The starting design is a 65-residue minibinder with three helices: MKKKTKEEKLDELLDRLAKRAKKLKDMIDSGKSSKEEIEKAYNSFFGGFDFDMTVEEQLKKLLKQ

Its target is a MalT-like TPR region domain-containing protein from Thermogemmatispora: MKLNRAAVHHEGAKLLLTQAQRQGERKRLSEAYRELLQARSALGSDVGLWQMYLDVTEAKLFLAQGDVEQSAWLGVKAWGAAQEMGSVKVEPELRALYASLSRKAVTNASVQRLGLELGIC

The two are predicted to dock like this:
């Protein structure tokens, strides 16, 4: 895979998010979100595959911040894009996201929508 | 009693990789490094990385037991 600026920022965001999740440092979440925004800024308009990956990472960021609604909505968006492309690479991550979201807020409409789209409900 | 576990080794590797990502970002943001220098640093820092894996899967692969 050829290097592009979006990929560098996105990998940085994923590493920072993983640090926040494992080590409990809130500043890592802010840093990860900044890196994610830089990845989106560097991304060209015709790279739908990368938009899907960025949406999955952003959904995880919202979950880490406790924003169930935005997290679930981005999960639905990313899964929709995956189905349009015929890609299943993000399905394990989205199923894990749903599991976490449903433990927090199973009655949330967006969480229920994500479950339905994934075929869990 | 805790000793250096797989989890502690994973966190140490994660911290090292995060520092490498930050250094690469700083090189890009500074504007002082050429495209070729940035690509060389990226390959040096992440050449064995499979970006289709989750971060945890990639870390476990790099730690191989």

The binder's first helix lies along the target from R5 to Q23. Its leucines cover target V8 and L15, while its E7, D11 and E56 form salt bridges with target R22. Every structure and binding outcome here comes from computation, with nothing measured in an experiment. Each trial modifies the current lead, initially this design.

Consider L to V at position 17 and L to E at position 24, where the first-helix leucines touch target L15 and V8, respectively. Does this raise, lower, or preserve predicted binding? It lowers it, and the pair is dropped. No reliable pose emerges, but shortening one side chain and charging the other plausibly spoils their nonpolar fit.

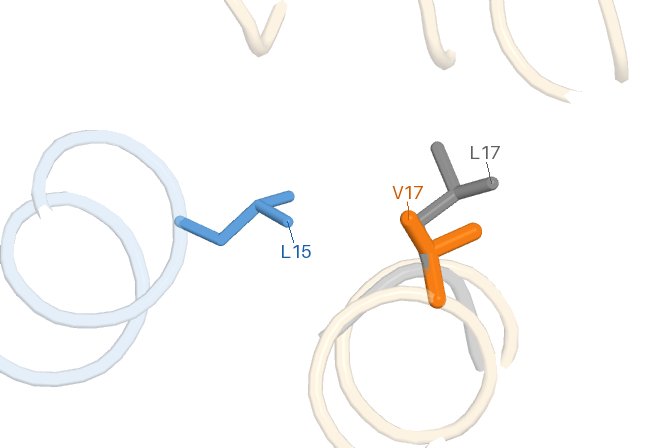
L to V at position 17 beside target L15, with the old side chain gray, the new one orange and target residues blue. Here and below, any dashes link polar atoms that lie close in one sampled model; a bond that most other predictions lack is treated as absent in the text.

In the third helix, V55 rests against target K14 and T18, and E56 pairs with target R22. How would V to I at position 55 and E to Q at position 56 change the interaction? They are predicted to weaken it greatly. The binder's placement becomes uncertain, so the effects of added bulk and lost charge cannot be traced.

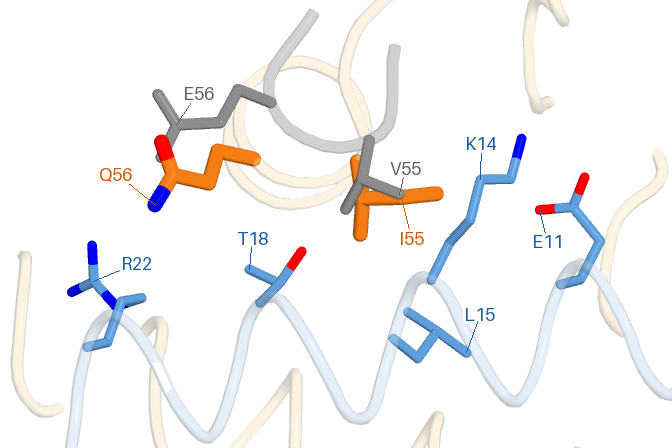
V to I at position 55 and E to Q at position 56, near target K14, T18 and R22.

Binder E7 pairs with target R22, while L14 nestles among target L15, T18 and Q19. Would E to D at position 7 with L to R at position 14 be an affinity-maturing change? No, predicted affinity erodes sharply. There is no dependable pose, though burying a charge in the leucine's place is a likely cost.

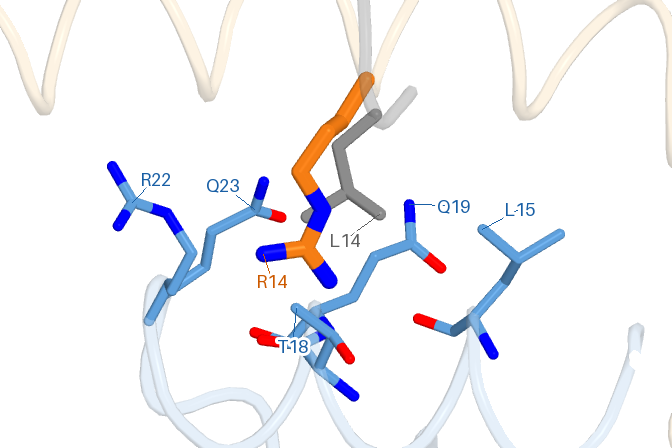
L to R at position 14, overlaid on the earlier pose, among target L15, T18 and Q19.

Does L to E at that same position 14, with F to R at position 51, a loop site touching target M1 and E11, weaken or strengthen the association? It weakens the modelled association severely. The model cannot place this variant with confidence. Trading two hydrophobic side chains for charged ones probably removes surface that favors burial.

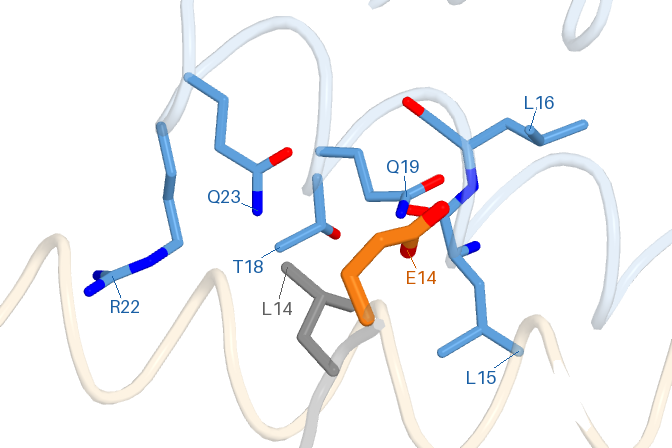
L to E at position 14, overlaid on the earlier pose, near target L15, T18 and Q19.

Binder D11 pairs with target R22, and K25 lies against target H9 while pairing with target E35. Do D to Y at position 11 and K to Y at position 25 make the binder less effective? Yes, far less, by prediction. No clear pose results, but neutral tyrosines cannot replace the salt bridges, which may explain the loss.

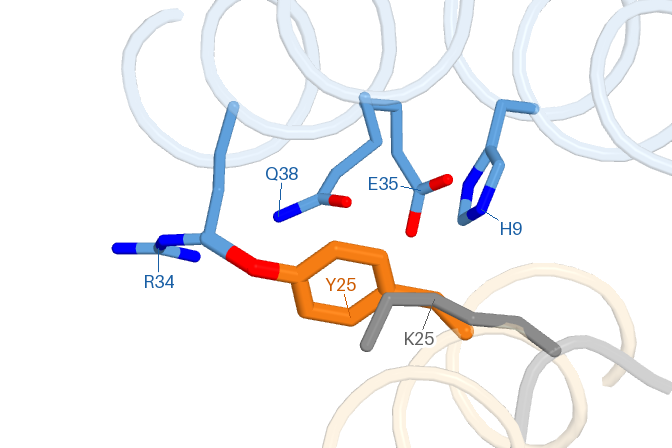
K to Y at position 25, near target H9 and E35.

Consider A to V at position 18 and A to Q at position 21. These first-helix alanines only graze the target, the former at L15 and Q19, the latter at G12 and L15. Is predicted binding raised, lowered, or preserved? It is raised, and this variant becomes the current lead. V18 settles against target L15 and Q19. Q21 covers target G12 and hydrogen-bonds to the target's V8 backbone and E35. Both seem to fill unused space, though their contributions cannot be separated.

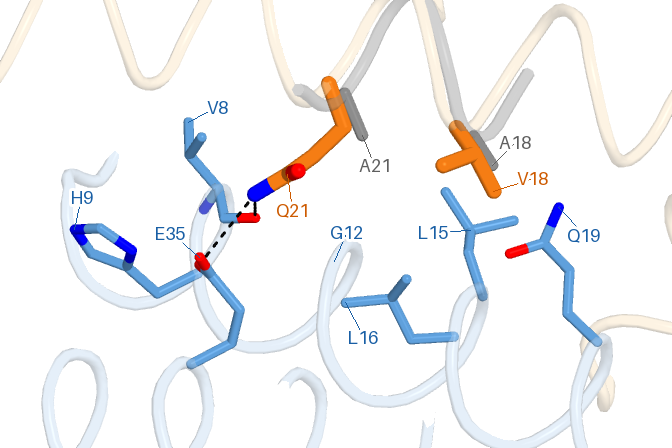
A to V at position 18 and A to Q at position 21, facing target V8, G12, L15, Q19 and E35.

How would L to S at position 10 and E to R at position 56, both sites contacting target R22, change the interaction? They would likely leave its computed strength about the same, so the current lead stays. S10 only brushes target R22, and R56 hydrogen-bonds to target T18. The binder's F51 and D52 lose contacts while its I28, Y42 and F45 gain others, perhaps in compensation.

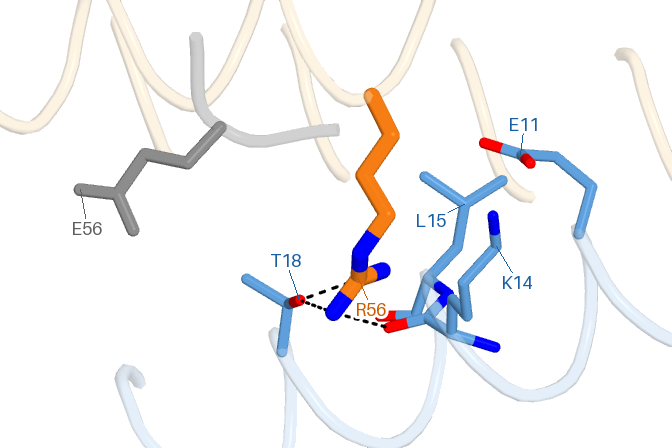
E to R at position 56 near target K14 and T18, with the old binder overlaid on the new pose.

Binder D15 hydrogen-bonds to target Q19 and Q23, and E56 bridges to target R22. Would D to W at position 15 and E to W at position 56 mature affinity? No, predicted affinity erodes. The binder sits differently: W15 finds no lasting partner, while W56 reaches target G12, L15, L16, E35 and the V8 backbone. The large rings may fit the original polar sites poorly.

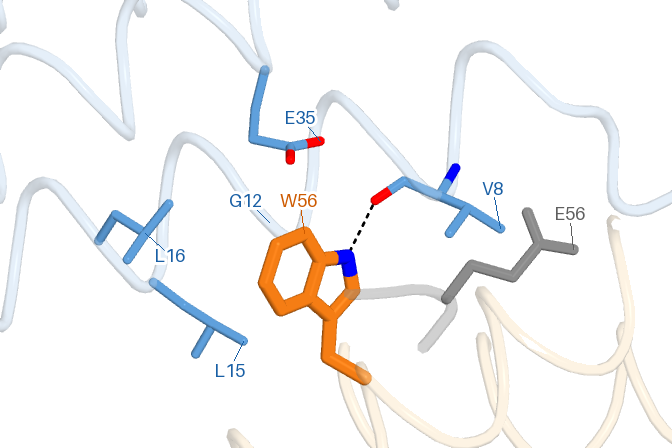
E to W at position 56 near target V8, G12, L15 and E35, with the old binder overlaid on the new pose.

Binder E7 holds target R22 by a salt bridge and a backbone hydrogen bond, and V55 meets target K14 and T18. Do E to R at position 7 and V to I at position 55 weaken or strengthen the association? They weaken it in the model. I55 adds contact with target L15, but R7 hardly reaches target R22, suggesting that lost charge attraction outweighs any extra packing.

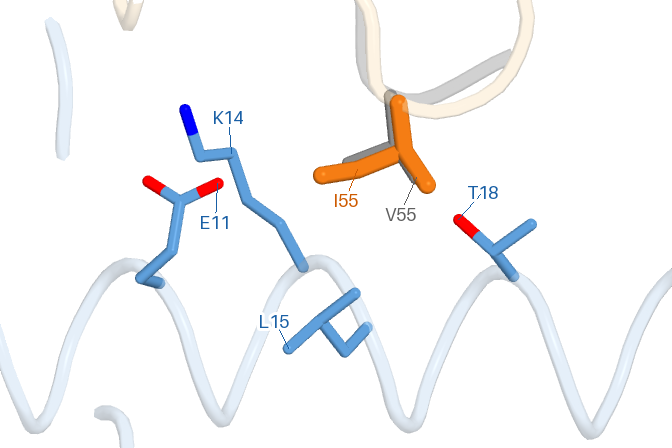
V to I at position 55, beside target K14, L15 and T18.

Binder L14 sits among target L15, T18 and Q19, and Q21 spans target V8, G12 and E35. Do L to F at position 14 and Q to F at position 21 render the binder less effective? Yes, predicted binding falls steeply. No trustworthy pose remains. The rings may crowd the facing helix, and phenylalanine lacks glutamine's hydrogen-bonding amide.

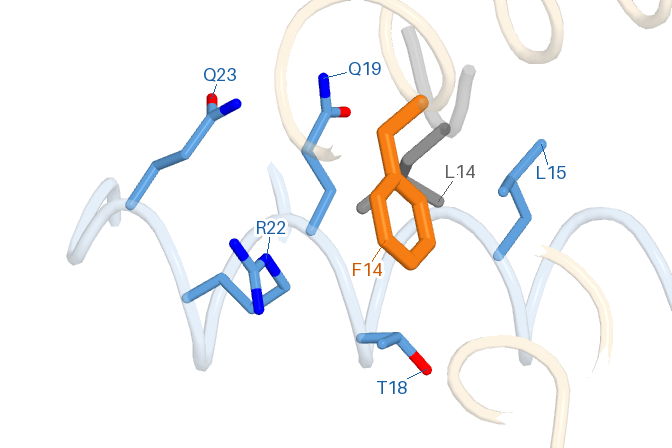
L to F at position 14, among target L15, T18 and Q19.

Consider K to R at position 25, which contacts target H9 and E35, and F to P at position 51, which contacts target M1 and E11. Does this raise, lower, or preserve predicted binding? It raises it, and both substitutions join the current lead. R25 keeps the lysine's partners, while P51 lies against target M1, W50 and Y53. Binder F46 and Q58 now engage target E11, and V55 reaches target L15. Proline may shape the loop favorably, although arginine could share the credit.

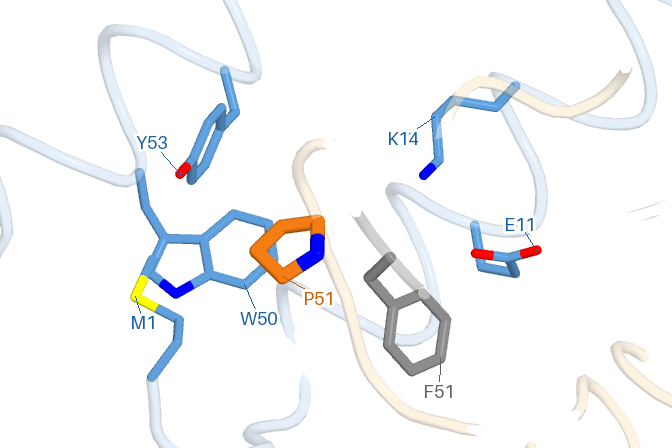
F to P at position 51, near target M1, E11, W50 and Y53.

Binder I28 touches target R5 and V8, while Y42, in the second helix, touches target L3 and hydrogen-bonds to target E11. How would I to W at position 28 and Y to R at position 42 change the interaction? They are expected to weaken it. W28 adds target L3 and N4, and R42 forms a salt bridge with target E11. However, Q21 loses its bond to target E35 and L24 leaves target V8, so the gains may come at the expense of a better fit.

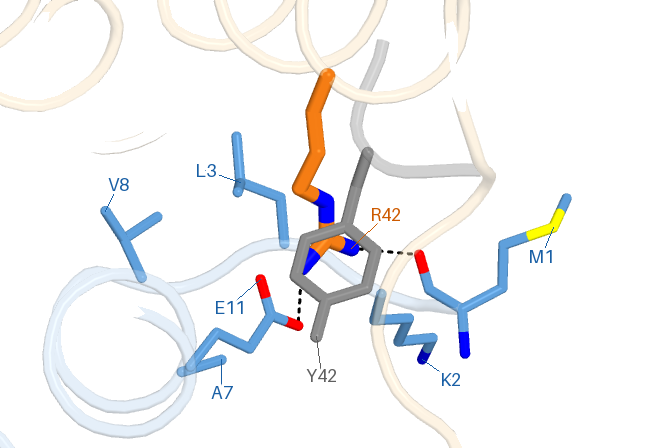
Y to R at position 42, near target M1, L3 and E11.

Binder I38 skims target L3, and loop residue F49 nests among target M1, K2, L3, A7 and W50. Would I to Y at position 38 and F to Y at position 49 count as affinity-maturing? No, computed affinity erodes. Y38 makes only glancing contact, and Y49 leaves the pocket to hydrogen-bond with target E11. Its hydroxyl may be unwelcome in that largely nonpolar recess.

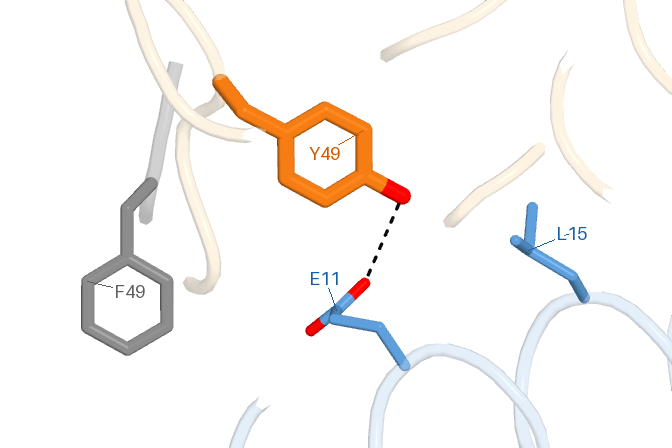
F to Y at position 49 near target E11 and L15, with the old binder overlaid on the new pose.

Binder L10 leans on target R22, while K35, in the second helix, has no regular partner. Do L to K at position 10 and K to E at position 35 weaken or strengthen the association? They strengthen it in the prediction, and the current lead takes both. K10 stays against target R22 despite their like charges, and binder E35 remains unengaged. These contacts do not explain the gain.

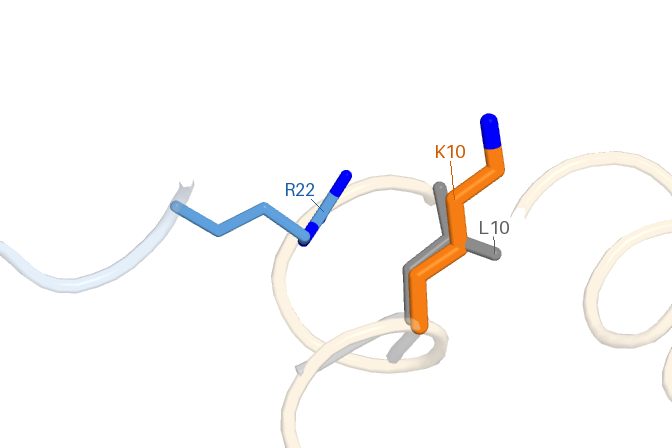
L to K at position 10, beside target R22.

Binder E7 pairs with target R22, and Q58, in the third helix, hydrogen-bonds to target E11. Do E to N at position 7 and Q to N at position 58 make binding less effective? Yes, according to the model. N7 keeps the backbone hydrogen bond but loses the salt bridge, and N58 has no stable contact. Asparagine probably lacks the charge for one site and the reach for the other.

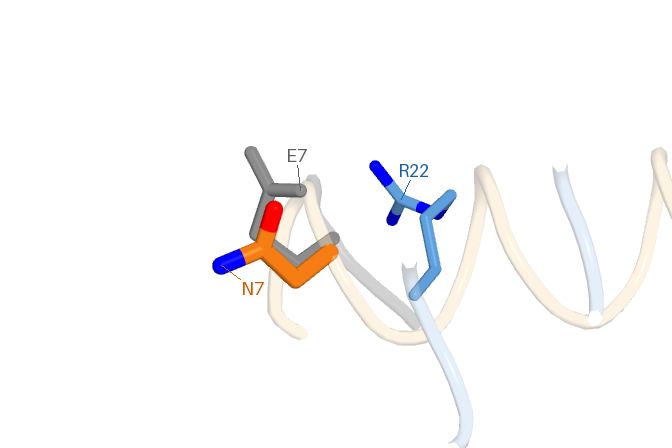
E to N at position 7, beside target R22.

Consider two loop substitutions: S to Y at position 33, which has no persistent contact, and D to F at position 52, which hydrogen-bonds to target Y53 and touches target K89. Does predicted binding rise, fall, or hold? It falls. Y33 stays unengaged, while F52 meets target L49, Y53 and K89. That packing may not repay the lost hydrogen bond and the separation of P51 from target M1.

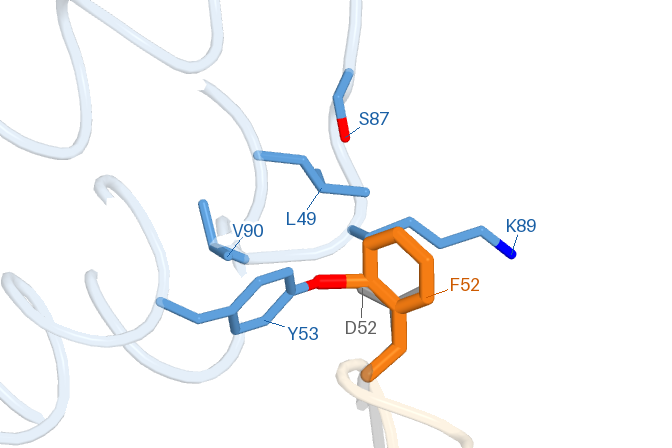
D to F at position 52, near target L49, Y53 and K89.

Binder P51 contacts target M1, W50 and Y53, and V55 contacts target K14, L15 and T18. How would P to F at position 51 and V to T at position 55 change the interaction? They would weaken it, the model suggests. F51 misses target M1, and T55 keeps only target T18, now with a hydrogen bond. Reduced nonpolar contact at either site could be responsible.

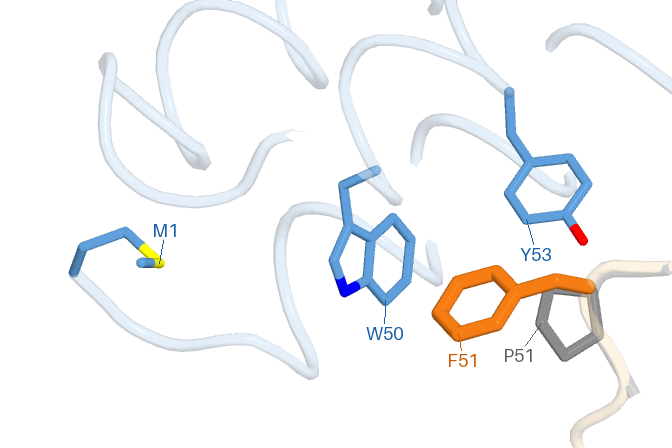
P to F at position 51, near target M1, W50 and Y53.

Would E to D at position 7, a partner of target R22, and Q to R at position 58, a partner of target E11, mature affinity? No, predicted affinity declines. D7 preserves the glutamate's interactions. R58 forms a salt bridge with target E11 but approaches the positive target K14, and the binder's P51, D52 and E56 lose contacts. Repulsion and rearrangement may outweigh the new bridge.

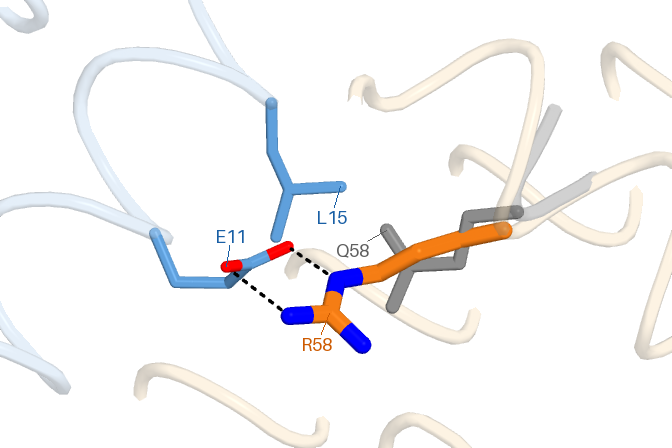
Q to R at position 58, near target E11 and L15.

Binder E39, in the second helix, touches target L3, and F49 fills the pocket around target L3, A7 and W50. Do E to L at position 39 and F to W at position 49 weaken or strengthen the association? They greatly weaken the predicted association. L39 disengages, and W49 moves to target E11 and L15, suggesting that tryptophan is too large for the pocket.

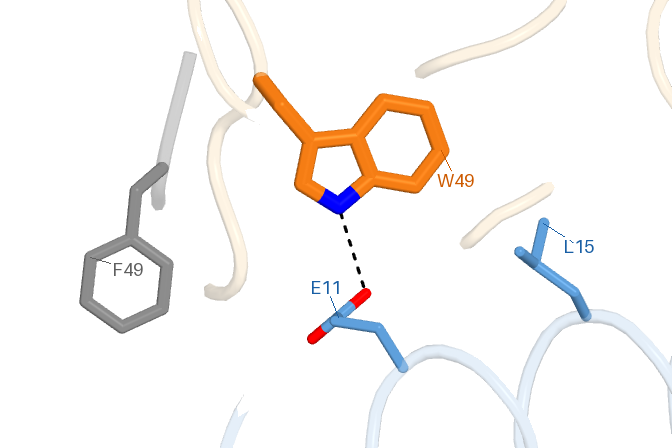
F to W at position 49 near target E11 and L15, with the old binder overlaid on the new pose.

The best design overall carries K10, V18, Q21, R25, E35 and P51, and is predicted to bind far better than the start, with a confidently modelled interface: MKKKTKEEKKDELLDRLVKRQKKLRDMIDSGKSSEEEIEKAYNSFFGGFDPDMTVEEQLKKLLKQ

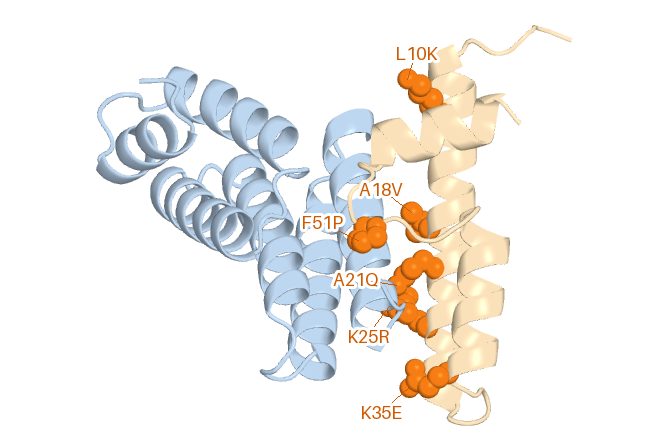
The final complex, with the target pale blue, the binder pale orange and side chains that differ from the start as orange spheres.

Because substitutions come in pairs, preferences at single positions are inferences. Along the first helix, the predictions favor aliphatic side chains at binder positions 14, 17, 18, 24 and 28, facing the target stretch that includes V8, L15 and Q19. Polar partners complete that face: acids at 7 and 11 for target R22, aspartate at 15 for target Q19 and Q23, and glutamine at 21 with a positive residue at 25 for target E35. The acid at 56 appears more negotiable.

Elsewhere on the binder, the predictions favor F49 in the pocket by target L3 and W50, P51 and D52 beside target Y53, V55 against target K14, L15 and T18, and neutral hydrogen-bond donors at 42 and 58 for target E11. They disfavor variants with a charge or an aromatic ring at 14, a larger ring at 49, or aromatics in place of the polar partners. Added contacts alone are a poor guide, since they can displace ones the binder already makes.